The binder covers a surface of the Helotiales ethyl tert-butyl ether degradation protein EthD where strands, helices and connecting loops meet. It is an antibody Fv, with a heavy chain (HC) and a light chain (LC), each numbered sequentially. The structures and binding outcomes here are all computational estimates, and none has been measured.

Target: MASQEIVVTLLYPATEKFDMNYYLTSHMATVEKQFTPTGLTKWQVVKAAPDTGYSTVCHLWFKSKEAADECFASAGNIMADIPNYTDVKPVTIGGQVVGGN

Starting design: VH: QVQLQQSGPEDVKPGASVKISCKASGYSITSSHYTWNWVKQSPGKGLEWLAHIMSYGVTTYNPSLKSRATLTVDKSSSTVYLELRSLTSEDSSVYYCARADNYKLQDGLEYWGQGTTVTVSS VL: DIVMTQTPSSLPVSLGDQASISCRSSQSLHKWSPFVDLEWYLQKPGQSPKLLIYKVSTRFSGVPDRFSGSGSGTDFTLKISRVEAEDLGIYYCFQSSNRPYTFGAGTKLELK

Computed backbone of the complex, before any changes:
């Protein structure tokens, strides 16, 4: 059967204000603790290359779309934390994993 | 005071191209948290989002444009352009530019130009 | 494409009335995103649209508190607690959660 696994990618537009240490040690720690029981399976944060128009990219893997929807429905505290590390709203892209190794 | 000043009305024939300008004043358009949007309004069809461009040139287009559009930014003049090619009568509309600003998680199309009327007639 | 269905298409009111405008999306606006990017715009005759509400319920700067937005999932509502003459015009909902971004067809708020 095809994988039910999905990825949501958050792309933060370039900004002078992105506190990477806070993001990795506080924000993502909260995301991991809160979302893992419901179906987050992996996260990865990338410091984007210069001149891409983005500063930070976050990939979130979920076991299914239903798991991701459940996580996002309860993400009020996580959304409220964004101003503590950046002043921009990320662009989000999501989809089903259709290949990989 | 952000002001978006668009170029004047265009009367063109089918098959032609137009390039509509949208000049920003009161801000630099190079800030990474702005997106510059274009919206079409035709009688009886309401509002249609066409495309946006970010300050670093990343663009997204509505598929309804069928690859006939190009957005560009001229940082030196603080001007954003929409080029529409291969025009038909269906392209006769008012075209608005509008700016969104993701700063402090504010979004939405906060400031709009006055609109540019494009008339395509044979 | 996400279809945004507004009801009613025309809403006759008297000044001082409460008004309520519905916007329903063909899909959840939470799809693939923790953000719900649902906005309301007012367009008065001869003018460009103006932003009223973003993120479902947040009033844009300078918008009176008689305007309120609410909703989740697929169902969204704009309310005006006491309609004033300056509130007359066409109201549009707009989603910018999924590309292409889409507007509702509009609701004309007009005097009886």
């Amino acid at each position: 059967m095809a994988s039910q696994e999905i990825v949501v990618t958050l792309l933060y537009p370039a900004t002078e204000k992105f506190d990477m240490n806070y993001y990795l040690t506080s924000h993502m720690a909260t995301v991991e603790k809160q979302f893992t029981p419901t179906g987050l399976t992996k996260w990865q944060v990338v410091k984007a290359a210069p001149d891409t128009g983005y500063s930070t990219v976050c990939h979130l893997w979920f076991k299914s779309k239903e798991a991701a929807d459940e996580c996002f429905a309860s993400a009020g505290n996580i959304m409220a934390d964004i101003p503590n590390y950046t002043d921009v709203k990320p662009v989000t892209i999501g989809g089903q994993v259709v290949g990989g190794n | 005071q952000v002001q978006l000043q668009q170029s004047g009305p265009e009367d063109v024939k089918p098959g032609a191209s137009v390039k509509i300008s949208c000049k920003a004043s009161g801000y630099s358009i190079t800030s990474s948290h702005y997106t510059w949007n274009w919206v079409k309004q035709s009688p009886g069809k309401g509002l249609e989002w066409l495309a946006h461009i970010m300050s670093y040139g990343v663009t997204t287009y509505n598929p309804s444009l069928k690859s006939r559009a190009t957005l560009t930014v001229d940082k030196s003049s603080s001007t954003v352009y929409l080029e529409l090619r291969s025009l038909t009568s269906e392209d006769s509309s008012v075209y608005y530019c509008a700016r969104a600003d993701n700063y402090k998680l504010q979004d939405g199309l906060e400031y709009w130009g006055q609109g540019t009327t494009v008339t395509v007639s044979s | 494409d996400i279809v945004m269905t507004q009801t009613p298409s025309s809403l006759p009111v008297s000044l001082g009335d409460q008004a309520s405008i519905s916007c329903r999306s063909s899909q959840s606006l939470h799809k693939w995103s923790p953000f719900v990017d649902l906005e309301w715009y007012l367009q008065k005759p001869g003018q460009s649209p103006k932003l009223l509400i973003y993120k479902v319920s947040t009033r844009f700067s300078g918008v009176p508190d008689r305007f309120s937005g609410s909703g989740s999932g697929t169902d969204f509502t704009l309310k005006i607690s006491r309609v004033e003459a300056e509130d007359l015009g066409i109201y549009y909902c707009f989603q910018s959660s999924n590309r292409p971004y889409t507007f509702g067809a509009g609701t004309k708020l007009e005097l009886k």

At the start, HC CDRs H1 and H2 lie over the target's P13 and A14. CDR-L1 spreads across the strands and helices, with LC W32 against target I6, K65, G94 and G95, and LC P34 and F35 on a hydrophobic patch around M79. Target K89 forms salt bridges with HC D107 and LC D37. Each step is compared with the reference, the best design so far.

Step 1 makes HC N102Q and Q106T in CDR-H3, where N102 packs against target K89 and Q106 has no steady contact. Predicted binding is greatly improved, and both edits enter the reference. Q102 now also reaches target V88 and hydrogen-bonds to the K89 backbone, while T106 only grazes K89. HC Y103 picks up target P83, and HC L105 loses K89. Glutamine's extra methylene plausibly brings its amide within reach of the main chain, although the edits are not tested separately.

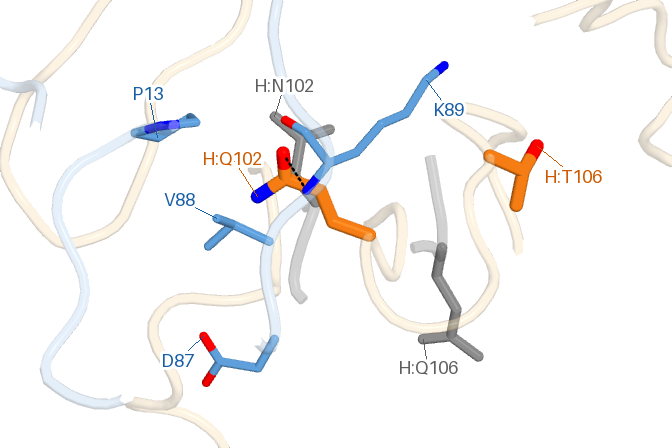
HC N102Q and Q106T near target D87, V88 and K89, with old side chains gray, new ones orange and target residues blue. Each close-up shows one of several predicted models, with close polar atoms joined by dashes; some don't hold up in repeat predictions, and the text doesn't count them.

Step 2, HC M54Y, replaces a CDR-H2 methionine that rests on target P13. The edit is computed to be favorable and is kept. Tyrosine retains that contact, and LC K31 gains a backbone hydrogen bond to target K65. A flat aromatic ring probably suits the proline better than a flexible methionine does.

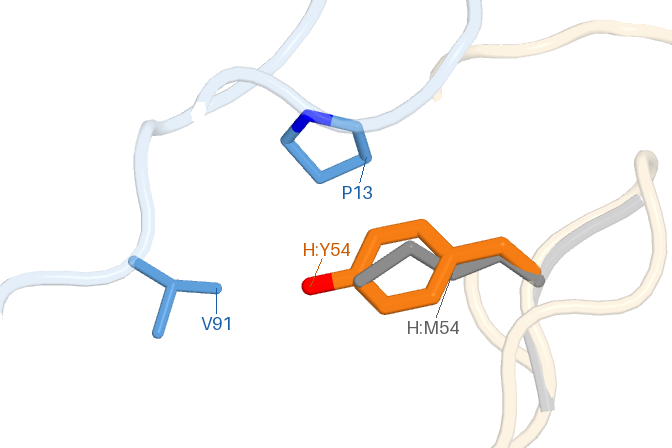
HC M54Y with target P13 and V91.

Step 3 is LC S96G in CDR-L3, at a serine that just brushes target K89. The variant is less likely to bind, by the model, and is dropped. The glycine backbone hydrogen-bonds to K89, so the contacts do not explain the loss; added loop flexibility is one possibility.

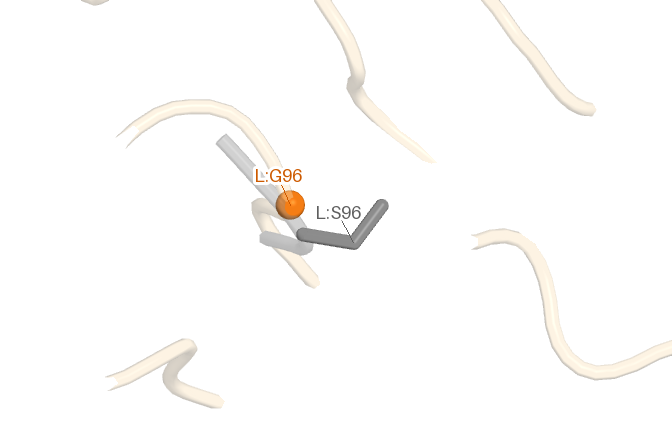
LC S96G, with no target residue close enough to be drawn.

In step 4, HC L105I changes the leucine lying against target I82. Predicted binding is reduced, so leucine stays. Isoleucine touches target I82, P83 and K89, and further contacts appear at LC P34 and S96. More contacts need not mean a better fit, and branching next to the backbone may sit awkwardly in this loop.

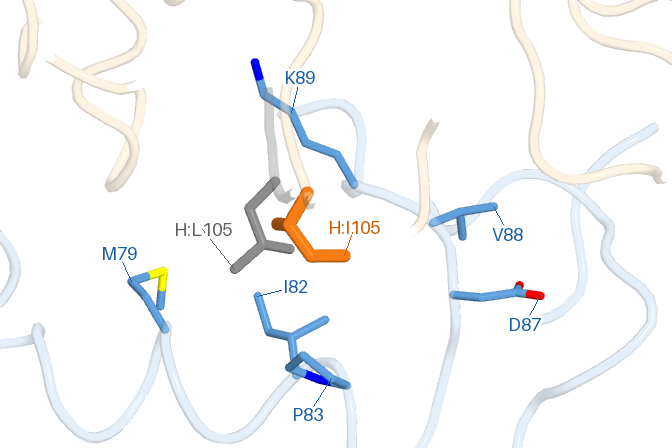
HC L105I among target M79, I82, P83 and K89.

Step 5 combines HC Y103W with LC P34Q. The tyrosine lies on target P83 and D87, and the proline on target F72 and M79. The pair is computed to be strongly unfavorable and is discarded. The model cannot place this variant with confidence. Glutamine would bring a polar group to a hydrophobic patch and remove proline's rigidity, while tryptophan may be too bulky; either could be responsible.

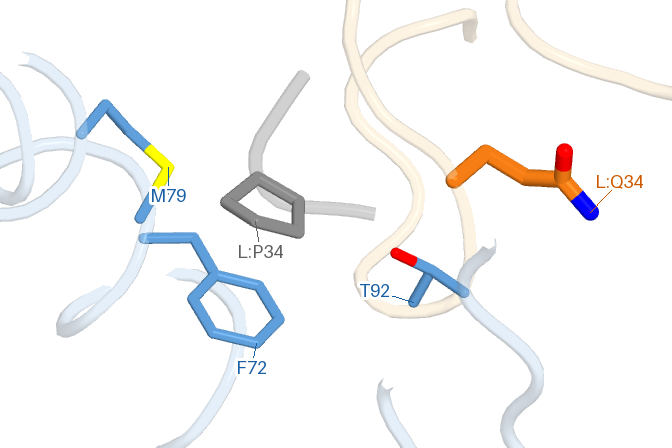
LC P34Q laid onto the earlier design's pose, with target F72, M79 and T92.

Step 6, LC R99K, swaps a CDR-L3 arginine that in the reference touches target V91. Predicted binding is essentially unchanged, and the reference stands. Lysine makes no lasting contact, which suggests that the one with V91 is worth little.

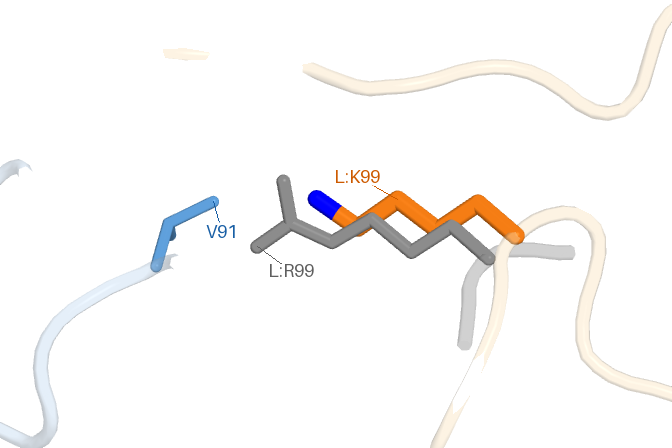
LC R99K beside target V91.

Step 7 makes HC L105Y, at the leucine on target I82, and LC S96T, at the serine skimming target K89. By the model this variant is much less likely to bind, and it is not kept. Y105 spreads over target I82, P83, D87 and V88 and hydrogen-bonds to the T86 backbone, while the T96 backbone bonds to K89. However, HC S32 loses its hydrogen bonds to target T15 and D87. The larger ring may push CDR-H1 out of register, though the threonine could also contribute.

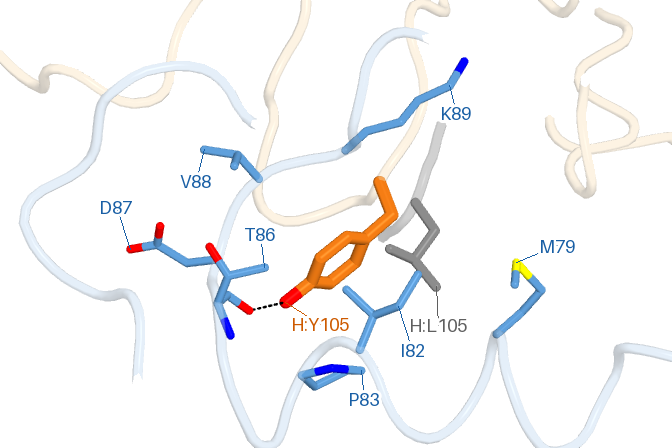
HC L105Y with target I82, P83, T86, D87 and V88.

Step 8 brings together HC Y54W, HC Y103S and LC K31E. The old residues contact target P13, target P83 and D87, and target K65, respectively. The set is computed to be unfavorable, and none of it is retained here. W54 adds target V88 and E31 forms a salt bridge with K65, but S103 gives up the ring's packing for a main-chain hydrogen bond with D87. HC S32 also loses its bond to D87, and HC Q102 its packing on K89. Those losses may outweigh the gains.

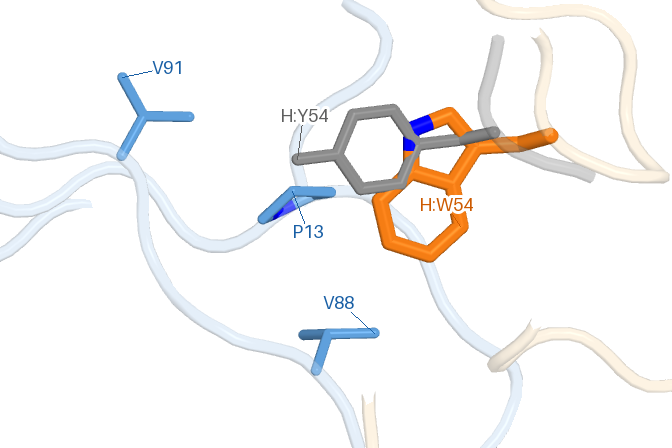
HC Y54W with target P13, V88 and V91.

Step 9 makes HC Y56R and V58E in CDR-H2. Y56 covers target A14 and T15 and hydrogen-bonds to E16, while V58 touches target G53. Predicted binding is sharply reduced, leaving the reference as it is. No reliable pose emerges. Placing two charges against a largely uncharged stretch may cost too much in desolvation.

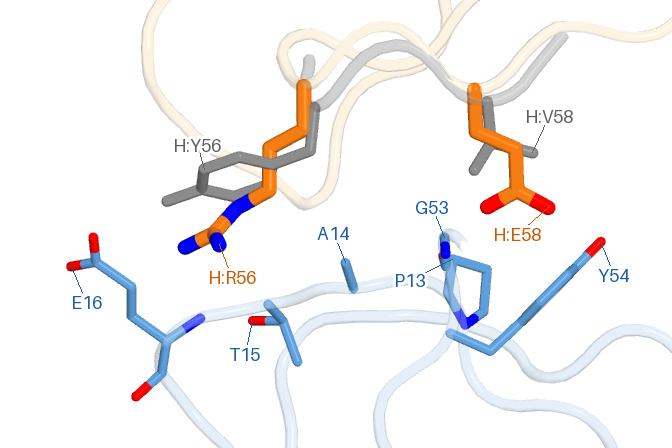
HC Y56R and V58E laid onto the earlier design's pose, with target A14, T15, E16 and G53.

Step 10 combines HC Y54N, Y56R and L105Y, replacing the residues on target P13, on A14 to E16, and on I82. This is computed to be very unfavorable and is set aside. The binding mode is again uncertain. Y56R and L105Y have each appeared in a poorly rated variant, and asparagine removes the ring from P13, so the cause cannot be singled out.

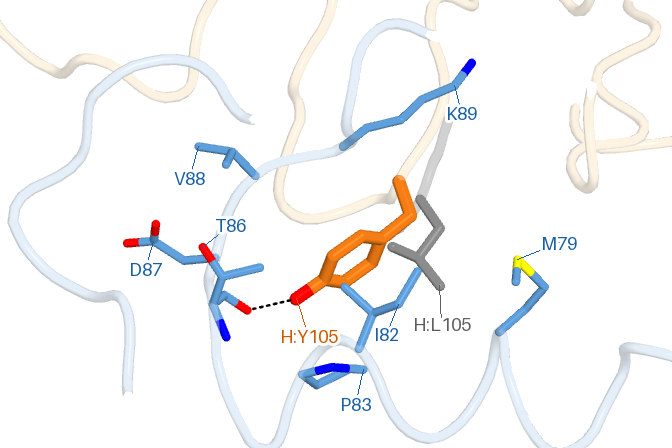
HC L105Y with target M79, I82, P83 and D87.

Step 11 is HC Y56S alone, removing the ring that lies along target A14, T15 and E16. Predicted binding stays about level, and the reference keeps its tyrosine. Serine touches A14 and hydrogen-bonds to the backbone of target G53. HC S32 gains a bond to the E16 backbone, while HC Q102 loses its packing on K89. The ring appears dispensable.

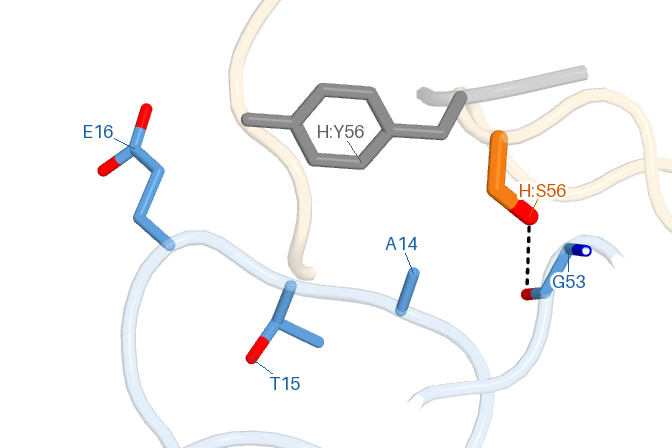
HC Y56S with target A14, T15, E16 and G53.

Step 12 pairs HC V58L, at the valine touching target G53, with LC K31E, at the lysine with a backbone hydrogen bond to target K65. The variant is more likely to bind, by the model, and becomes the reference. Leucine extends to target P13 and Y54, and glutamate packs against K65 and forms a salt bridge. Both fuller hydrophobic packing and the replacement of a like charge by an opposite one could help, but their shares are unknown.

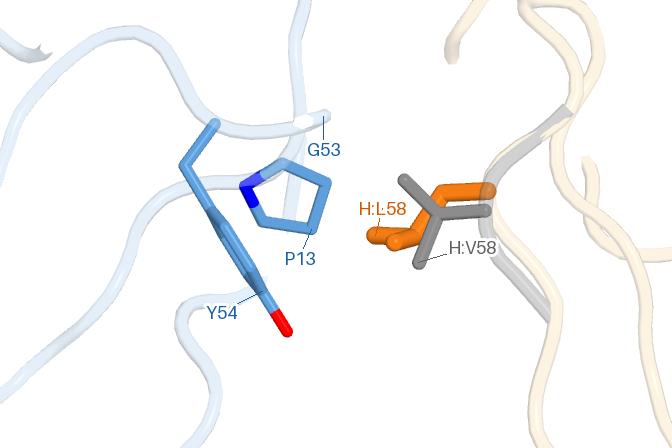
HC V58L with target P13, G53 and Y54.

Step 13 makes HC E110D, at a CDR-H3 residue with no steady target contact, and LC R99Y, at the arginine on target V91. Predicted binding hardly moves, and neither edit is adopted here. D110 stays clear of the target and Y99 only grazes V91, consistent with both positions being peripheral.

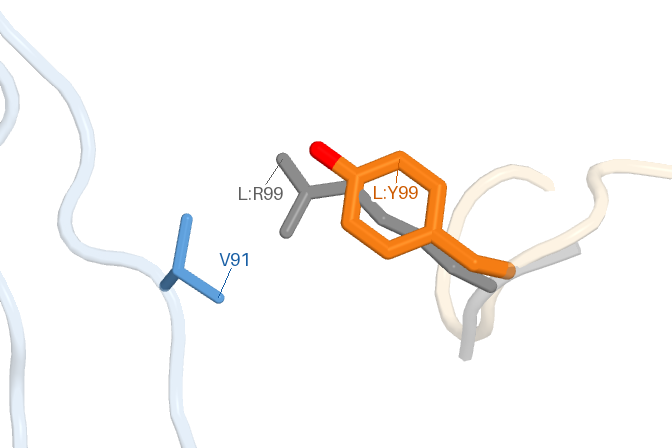
LC R99Y beside target V91.

Step 14 combines HC Y56G, HC E110D and LC V56A. HC Y56 currently packs on target A14 and E16 and hydrogen-bonds to the latter; the other two, including the CDR-L2 valine, make no steady contact. Predicted binding is improved, and all three edits are carried forward. G56 scarcely meets A14, HC D110 and LC A56 remain off the target, and HC L105 gains target M79. Meanwhile the HC S32 bond to T15, the HC Q102 packing on K89 and the LC E31 salt bridge disappear. The contacts do not readily explain the gain, though glycine might let CDR-H2 settle differently.

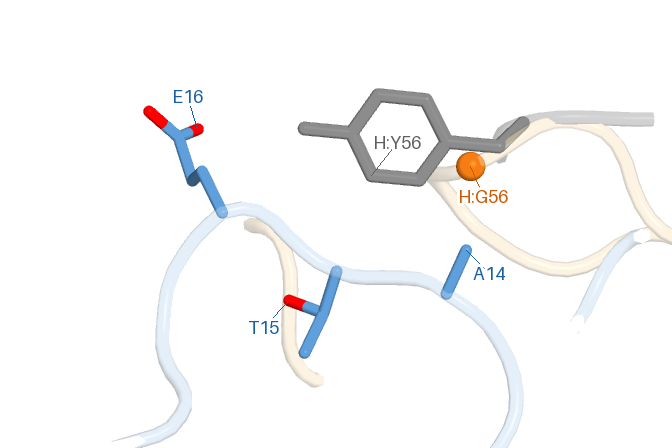
HC Y56G with target A14, T15 and E16.

Step 15 makes HC Y103R and LC S33A, where the tyrosine lies on target P83 and D87 and the serine on target T92. The pair is computed to be unfavorable and is left out. Alanine keeps the T92 contact, but arginine loses P83 and hardly reaches D87, despite its complementary charge. HC L105 trades target M79 for K89, and HC S32 and LC R99 gain contacts. Lost ring packing is a plausible cause, though it is not isolated.

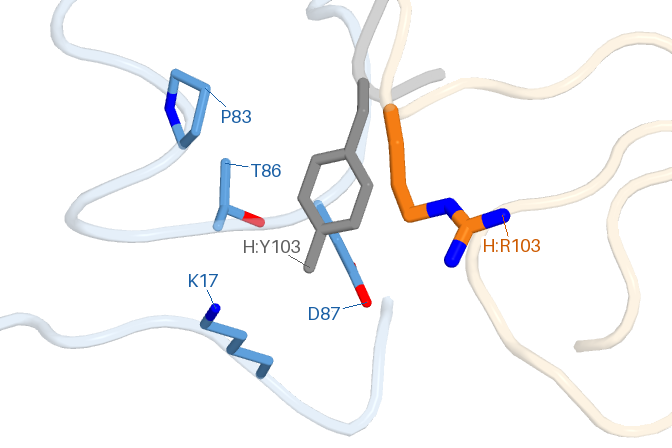
HC Y103R with target K17, P83, T86 and D87.

Step 16 pairs HC Y54S, removing the ring on target P13, with LC D37E, lengthening an aspartate that forms a salt bridge with target K89. Binding is far less likely, by the model, and the reference is retained. The complex has no dependable predicted arrangement. Serine probably leaves P13 uncovered, and glutamate, although still acidic, may overshoot the lysine.

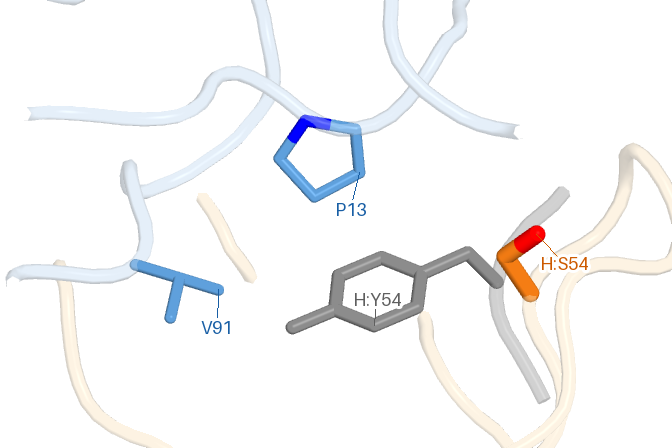
HC Y54S laid onto the earlier design's pose, with target P13 and V91.

The best design overall is that of step 14, carrying HC M54Y, Y56G, V58L, N102Q, Q106T and E110D with LC K31E and V56A. Its predicted binding is greatly improved over the start, and its interface is modelled with confidence.

Final design: VH: QVQLQQSGPEDVKPGASVKISCKASGYSITSSHYTWNWVKQSPGKGLEWLAHIYSGGLTTYNPSLKSRATLTVDKSSSTVYLELRSLTSEDSSVYYCARADQYKLTDGLDYWGQGTTVTVSS VL: DIVMTQTPSSLPVSLGDQASISCRSSQSLHEWSPFVDLEWYLQKPGQSPKLLIYKASTRFSGVPDRFSGSGSGTDFTLKISRVEAEDLGIYYCFQSSNRPYTFGAGTKLELK

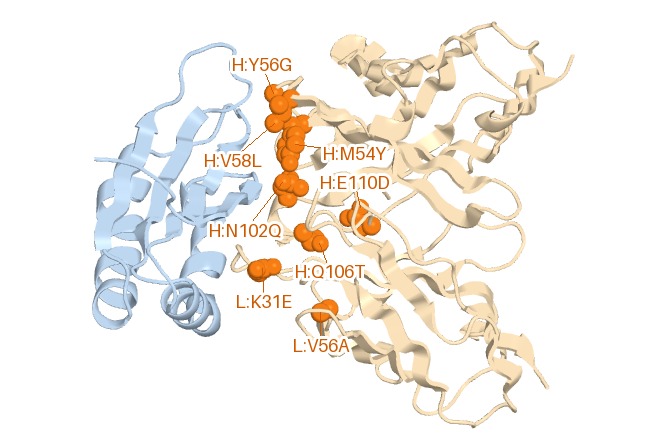
The whole final complex, with the target pale blue, the binder pale orange and side chains that differ from the start as orange spheres.

The predictions favor a binder that surrounds target K89, with aspartates at HC 107 and LC 37 for its charge and a glutamine at HC 102 for its backbone. The hydrophobic surface of target F72, M79 and I82 takes LC P34, LC F35 and HC L105, while LC W32 covers the strands around target I6 and G94. Of these, only HC 105 is varied alone, and leucine is preferred to isoleucine. Target P13 is best served by tyrosine at HC 54 with leucine at HC 58, and target P83 and D87 by tyrosine at HC 103. An acid at LC 31 is compatible with target K65, although its salt bridge does not persist. HC 56 can be small, and LC 99 is tolerant.

The predictions disfavor glycine at LC 96 and, on evidence from combined edits only, small polar residues at HC 54, the charged pair at HC 56 and 58, tyrosine at HC 105, and replacing HC Y103, LC P34 or LC D37. An added contact alone is a poor guide on this surface, since several variants gain one and still lose predicted binding.